The target is a polymerase beta nucleotidyltransferase domain-containing protein from Candidatus Paceibacterota.

Target sequence: MTDLNIITSDFKDSDVSFVGLFGSRASGVHTAGSDYDFLIEFEPDKKYTMLDLSNLKGRLEKRLGASVDLVTTNSIHPYMKKNILSNIQVLYDTRSRSSFS

Starting minibinder: LSLLTRRVIRNLRRGNYDEVMRLLKNEFLYISGRLPDPRDIRYVESLYGDMAEYLSLLKGMGRPASDAQVSVFIRFFSMMQAVLANQ

Backbone model:
């Protein structure tokens, strides 16, 4: 039984504050060869780069033995974000929310 | 995949980052010049900036992009293209 808790430290080590699993297979549009689609959010005061994303992707693929597609909340168009969020399974969420956000 | 996207992938895999930057800039100018909503223009500009910074970092490493590095770039590139395609 694959337990996704095995990758939690990889996300925490990369200053990720939110992880949700969503299904590209459920959408049927693209990423048909990807086994895992994660929507992630980095800590709000941490600047990330696409190099950080590619390093994280590589580590996750090695650990899971499967293809991983990483999408960030800051990098997706609002319409795509809405669709992804409606089908998401939250894996962990350490974000603090203010009443004004 | 489009012919442009295949050309981008090929050049990333060969470490031809200056050519990828040229292709990226041309596509960015094409898309941004055709978007009526300033919010979409700012979104595309943000993606372009991230990808340009990434190419600079990859060029500094001095080797071809790994499969993971190609995949992340193409994801961002496709998201930028989708903004115009969804007008």
């Amino acid at each position: 039984m694959t337990d996704l808790n095995i990758i939690t430290s990889d996300f925490k080590d990369s200053d990720v504050s939110f992880v949700g699993l969503f299904g590209s297979r459920a959408s049927g549009v693209h990423t048909a060869g990807s086994d895992y689609d994660f929507l992630i959010e980095f800590e709000p005061d941490k600047k990330y780069t696409m190099l950080d994303l590619s390093n994280l992707k590589g580590r996750l693929e090695k650990r899971l033995g499967a293809s991983v597609d990483l999408v960030t909340t800051n990098s997706i168009h609002p319409y795509m974000k809405k669709n992804i969020l409606s089908n998401i399974q939250v894996l962990y969420d350490t974000r603090s929310r203010s009443s004004f956000s | 995949l489009s012919l442009l996207t295949r050309r981008v992938i090929r050049n990333l895999r060969r470490g031809n980052y200056d050519e990828v930057m040229r292709l990226l800039k041309n596509e960015f100018l094409y898309i941004s010049g055709r978007l009526p909503d300033p919010r979409d223009i700012r979104y595309v500009e943000s993606l372009y900036g991230d990808m340009a910074e990434y190419l600079s970092l990859l060029k500094g490493m001095g080797r071809p992009a790994s499969d993971a590095q190609v995949s992340v770039f193409i994801r961002f590139f496709s998201m930028m293209q989708a903004v115009l395609a969804n007008q």

Every structure and binding effect described here is a computed prediction, and none has been measured.

## Positions 54 and 68

What happens when the starting binder takes Y54F in helix 3 and A68I in helix 4?

Predicted binding is improved, and both edits are carried forward. F54 lies against the target's M50 and L51 as the tyrosine did, without a hydroxyl that may be poorly suited to these nonpolar neighbors. I68 keeps alanine's contact with target K57 and also reaches target S54, while binder E53 gains a contact with target T49. Since the edits arrive together, neither can take the credit alone.

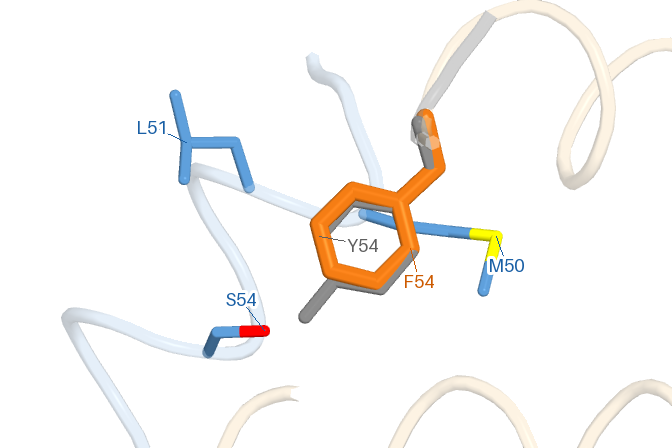
Y54F is shown beside target M50, L51 and S54, with the old side chain gray, the new one orange and the target's residues blue. Here and below, any dashes link polar atoms that lie close in one sampled model; a bond that most other predictions lack is treated as absent in the text.

## Position 47

How does L47F, in helix 3, compare with the best design so far?

The predicted effect is negative, so leucine stays. Either side chain rests on target S75, but with phenylalanine, binder F76 loses its own contact with that serine and binder E53 leaves target T49. The rigid ring may crowd a spot that several binder residues share.

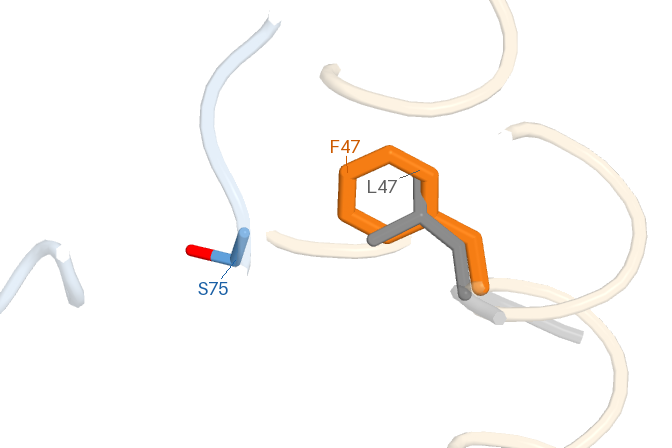
L47F is shown with target S75.

## Position 76

What does F76W do in helix 4?

It is expected to reduce affinity greatly and is dropped. F76 nestles against the target's M50, L53 and S75, whereas the tryptophan candidate has no reliably modelled binding position. The broad double ring may not fit among these residues.

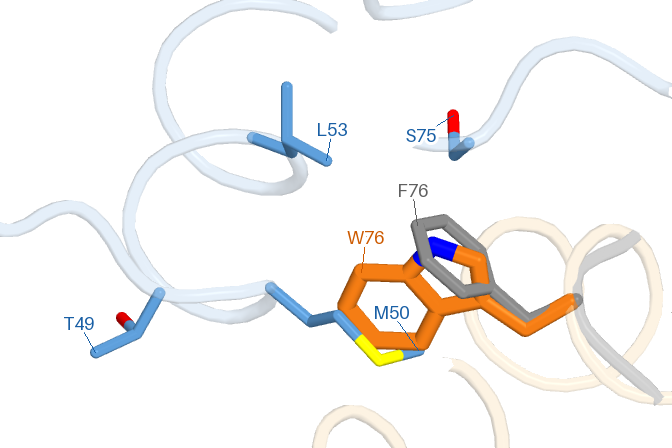
F76W, laid onto the earlier design's pose, is shown with target T49, M50, L53 and S75.

## Positions 54 and 57

What about F54W with L57R, both in helix 3?

Predicted binding is sharply reduced, and neither edit is kept. Beforehand, F54 covers target M50 and L51, and L57 leans on target T49. Afterward, the arrangement of the complex is uncertain. A larger ring or a new charge could each disturb this mostly nonpolar patch.

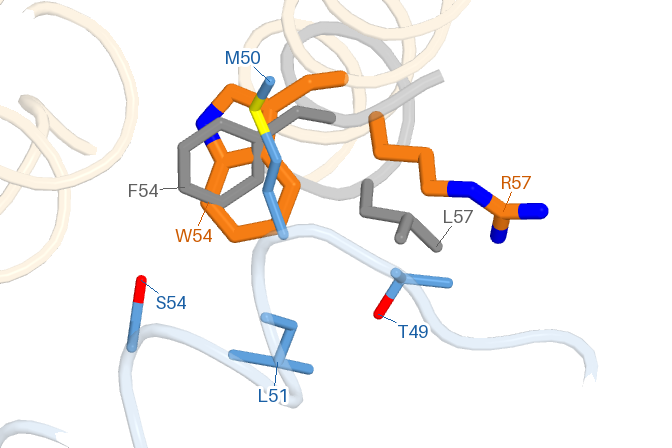
F54W and L57R are shown near target T49, M50, L51 and S54.

## Positions 68 and 73

How does the binder respond to I68M and F73I in helix 4?

The predicted effect is strongly negative, so the pair is discarded. I68 sits against target S54 and K57, while F73 only grazes target M50, and the candidate gives no dependable model of the new contacts. With so little exposure to the target, F73 might mainly support the binder's own fold.

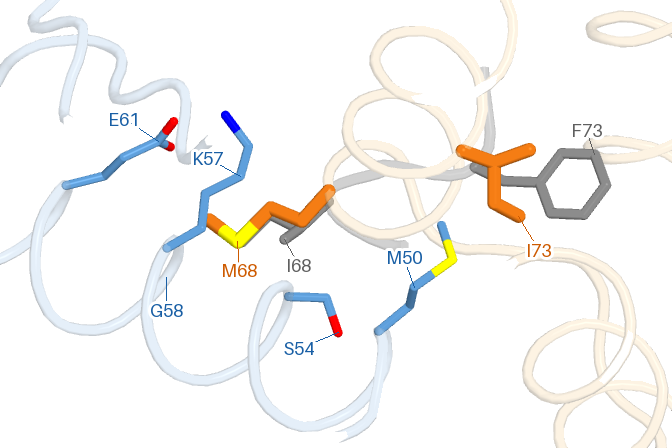
I68M and F73I are shown with target M50, S54, K57, G58 and E61.

## Positions 75 and 76

What follows from R75L and F76I, neighbors in helix 4?

A large loss of affinity is expected, and both are set aside. Leucine cannot make R75's salt bridge to D69, on a strand of the target. Isoleucine lacks the flat ring that F76 presents to target M50, L53 and S75. Either loss could matter, but the candidate cannot be placed with confidence, and the two effects remain entangled.

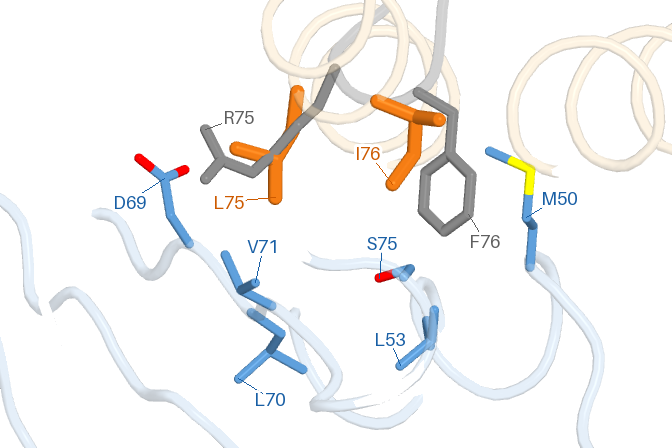
R75L and F76I are shown with target M50, L53, D69, L70, V71 and S75.

## Positions 47 and 71

Where does L47N in helix 3, combined with S71Q in helix 4, leave the design?

Predicted binding is greatly reduced, and the edits are not retained. L47 contacts target S75 and S71 just brushes target K57, but no clear binding arrangement emerges once they change. Asparagine is more polar than leucine and less favorable in a helix, which might contribute, although the longer glutamine could also be responsible.

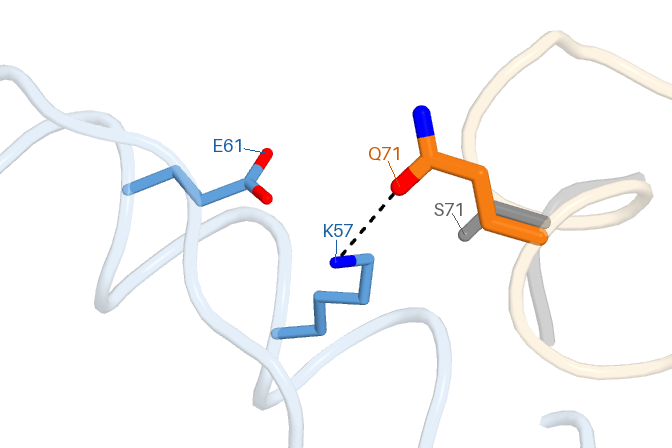
S71Q is shown near target K57 and E61.

## Positions 43 and 71

What is the effect of Y43Q in helix 3 together with S71L in helix 4?

The pair is expected to reduce affinity substantially and is left behind. Y43 hydrogen-bonds to the backbone of target S75 and lies across target S75, I76 and H77, whereas S71 hardly meets target K57. The candidate's placement is unresolved. Losing the tyrosine is a plausible cause, but both candidates that enlarge S71 fare badly, so that edit cannot be cleared.

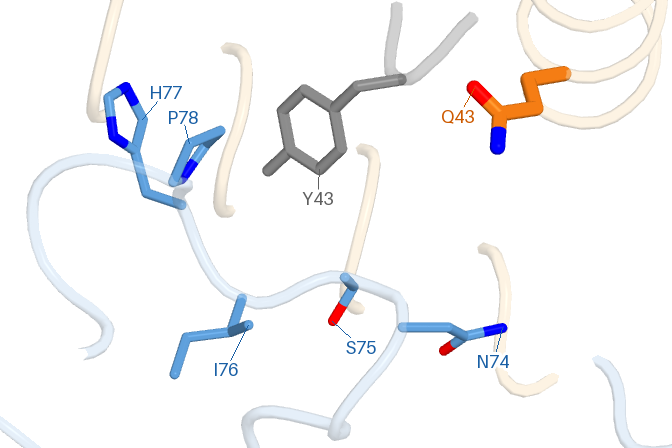
Y43Q, laid onto the earlier design's pose, is shown with target N74, S75, I76, H77 and P78.

## Position 68

What does I68M do on its own?

Predicted binding is reduced, so isoleucine remains. Methionine keeps the contacts with target S54 and K57 and extends along that helix to G58 and E61. Binder V72 gains target L53, while binder E53 loses target T49. The wider reach brings no benefit, perhaps because a flexible side chain is costly to hold still. The loss is smaller than when F73I is included, suggesting that F73I adds harm of its own.

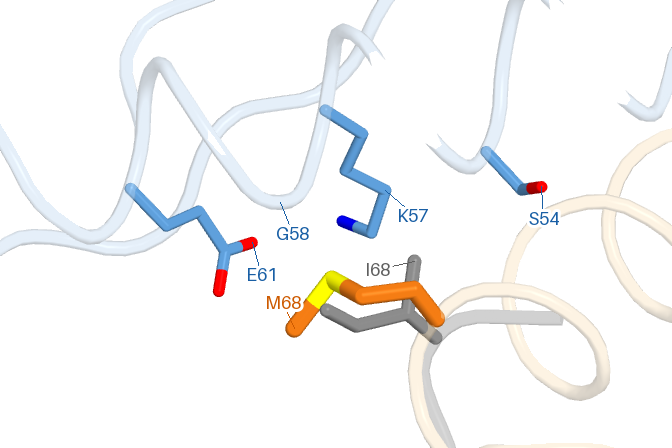
I68M is shown along target S54, K57, G58 and E61.

## Positions 47 and 82

How do L47S in helix 3 and A82L in helix 4 fare?

Their predicted effect is negative, and neither is adopted. The short serine gives up leucine's steady contact with target S75, and binder E53 loses target T49. L82 only skims target H77, where alanine made no lasting contact. That light touch may be poor compensation for the gap at position 47, though the edits are not tested separately.

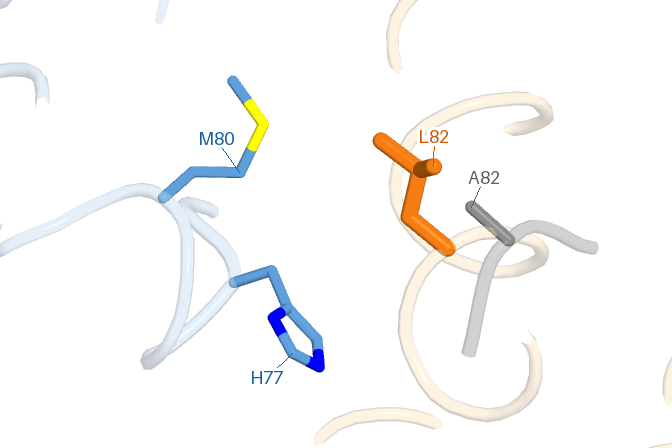
A82L is shown near target H77 and M80.

## Positions 54 and 69

What comes of F54Q in helix 3 with Q69K in helix 4?

The predicted effect is heavily negative, so both are dropped. F54 covers target M50 and L51, and Q69 lightly touches target L51 and S54. The edited binder has no trustworthy position on the target. A polar amide is probably a poor substitute for the ring here, and the added positive charge may also play a part.

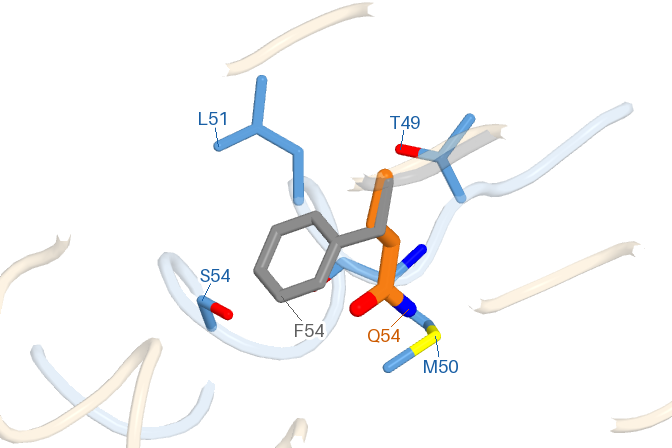
F54Q, laid onto the earlier design's pose, is shown with target T49, M50, L51 and S54.

## Positions 57 and 68

What if L57Q in helix 3 accompanies I68A in helix 4?

Predicted binding is essentially unchanged, and the best design so far stands. Q57 only brushes target T49 and L51, where leucine rested on T49, and binder E53 also loses T49. A68 still meets target S54 and K57. Meanwhile, binder S71 gains a hydrogen bond and packing with target K57, and binder V72 reaches target L53. These gains may offset the losses, and isoleucine appears dispensable in this setting.

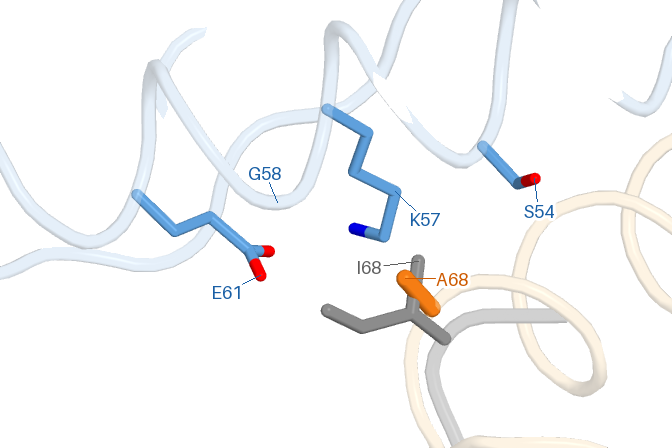
I68A is shown with target S54, K57, G58 and E61.

## Positions 51 and 79

How does the design take M51A in helix 3 and M79F in helix 4?

They are expected to reduce affinity markedly and are discarded. Binder M51 presses against target M50, and binder M79 makes glancing contact with target S75. The candidate yields no convincing complex. Alanine could leave a hollow beside target M50, or phenylalanine could crowd target S75.

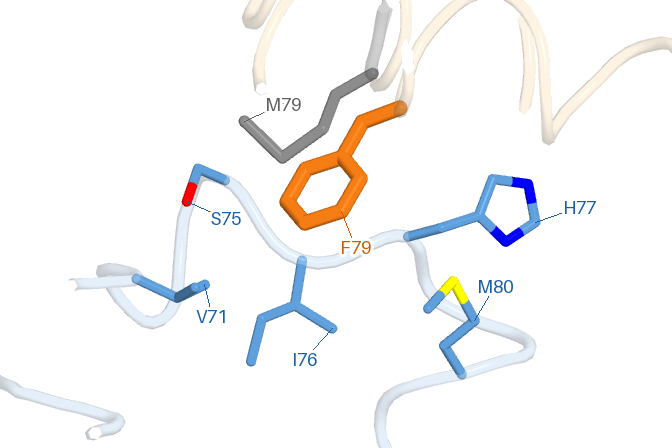
M79F is shown near target V71, S75, I76, H77 and M80.

## Positions 57 and 86

What happens when L57Q is paired with N86S, near the end of helix 4?

The predicted effect is about neutral, and the edits are not carried forward. Position 57 shifts its contact from target T49 to L51, while position 86 makes no steady contact as either residue. With both L57Q candidates holding level, this site seems to tolerate a neutral polar side chain. Binder E53 again loses target T49, so that contact is unlikely to explain the earlier declines by itself.

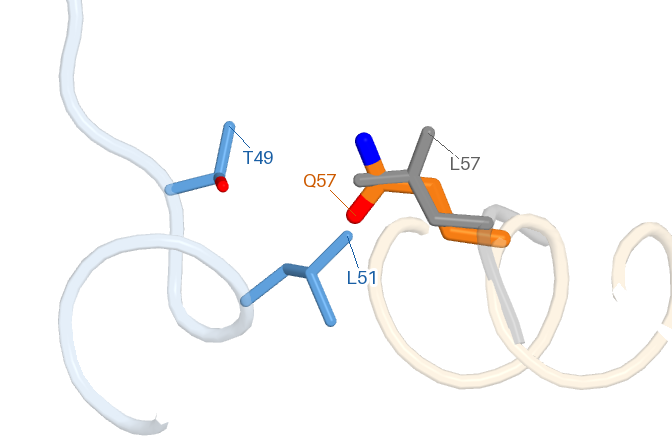
L57Q is shown with target T49 and L51.

## Position 54

What is the result of F54I alone?

Predicted binding is severely reduced, so phenylalanine stays. Its contacts with target M50 and L51 give way to a complex too uncertain to interpret. Isoleucine is also hydrophobic, so a nonpolar character seems insufficient here. The patch probably favors the reach and flat face of a six-membered ring.

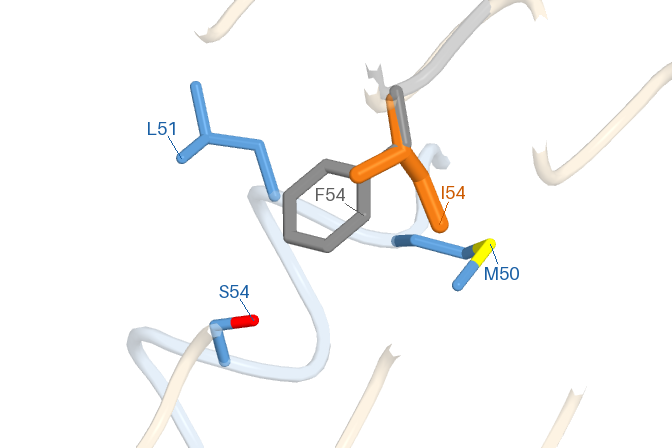
F54I, laid onto the earlier design's pose, is shown with target M50, L51 and S54.

## Positions 50 and 54

What do D50A and F54V, a turn apart in helix 3, do together?

The predicted effect is strongly negative, and neither is kept. Binder D50 and F54 both lie against target M50, with F54 also covering target L51. After both shrink, the binder cannot be reliably positioned. Valine, branched like isoleucine but smaller, could account for the loss, leaving the effect of D50A unknown.

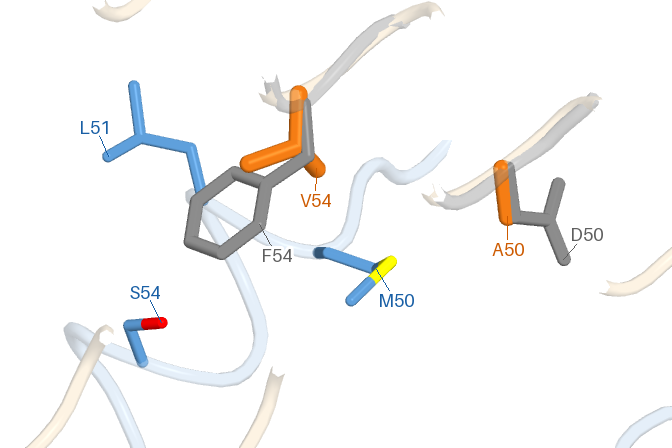
F54V and D50A, laid onto the earlier design's pose, are shown with target M50, L51 and S54.

## Position 51

How does M51W perform in helix 3?

It is expected to reduce affinity by a large margin, so methionine remains. Tryptophan still touches target M50, and binder M79 even gains a contact with target V71. The contacts do not explain the decline, though the bulky ring may strain the surrounding packing.

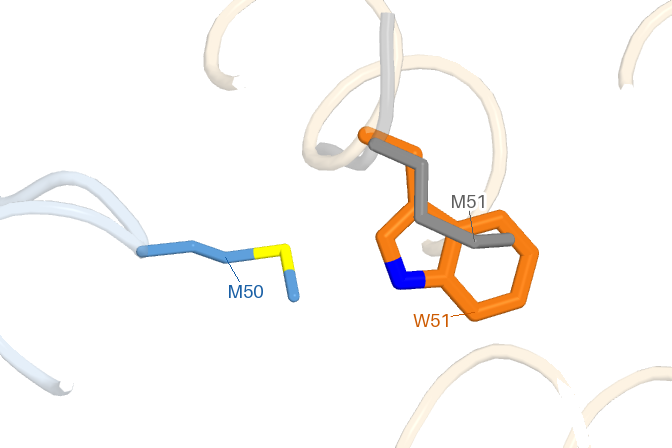
M51W is shown with target M50.

## Position 76

What does F76Y change in helix 4?

Predicted binding is improved, and the edit joins the best design so far. Tyrosine meets the same target residues as phenylalanine, M50, L53 and S75, so the contacts leave the gain unexplained. It preserves the ring shape that tryptophan and isoleucine alter, and its hydroxyl may suit the polar surroundings of target S75, although no new hydrogen bond is seen.

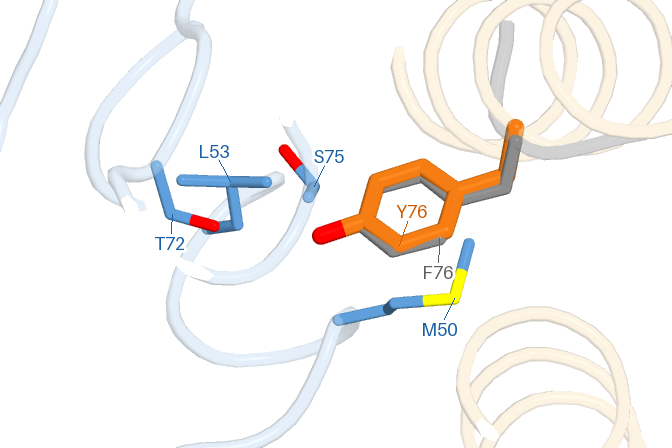
F76Y is shown with target M50, L53, T72 and S75.

## Positions 40 and 75

What is the effect of D40E in helix 3 with R75K in helix 4?

The pair is expected to enhance affinity, and both edits are kept. E40 retains the hydrogen bond to target H77 and now also lies against H77 and Y79, plausibly thanks to its extra length. Binder R39 gains a contact with target Y79 as well. K75 preserves arginine's packing and salt bridge with target D69. The new contacts cluster near position 40, but neither edit's contribution is isolated.

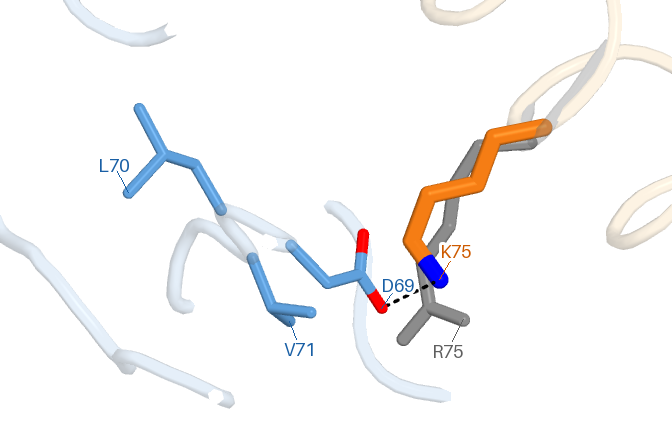
R75K is shown with target D69, L70 and V71.

## The resulting design

The best design overall carries D40E, Y54F, A68I, R75K and F76Y. Its interface is modelled with confidence, and its predicted binding is greatly improved over the start.

Final sequence: LSLLTRRVIRNLRRGNYDEVMRLLKNEFLYISGRLPDPREIRYVESLYGDMAEFLSLLKGMGRPASDIQVSVFIKYFSMMQAVLANQ

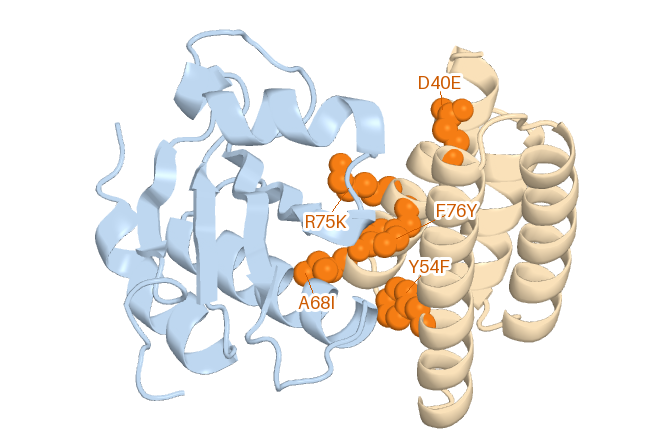
The whole final complex is shown with the target pale blue, the binder pale orange and the side chains that differ from the start as orange spheres.

## What the target wants

The predictions favor a close nonpolar fit around the target's M50, L51 and L53, supplied by binder helices 3 and 4. Single aromatic rings do best, with phenylalanine at binder position 54 and tyrosine at 76, supported by methionine at 51 and leucine at 47.

Around that center, the favored design has a positive charge at 75 for target D69, a glutamate at 40 for target H77 and Y79, and a tyrosine at 43 that hydrogen-bonds to the backbone of target S75. These positions are only tested in pairs, so their individual importance is less certain. Binder positions 57 and 68 appear more forgiving, accepting glutamine and alanine respectively.

The predictions argue against tryptophan at binder positions 51 or 76, isoleucine at 54, phenylalanine at 47 and methionine at 68. Paired edits also advise caution over other replacements for the ring at 54, polar residues at 47, larger residues at 71 and the loss of F73. Extra bulk or extra contacts alone do not ensure better predicted binding, and the modelled gains come from modest edits that preserve the existing fit.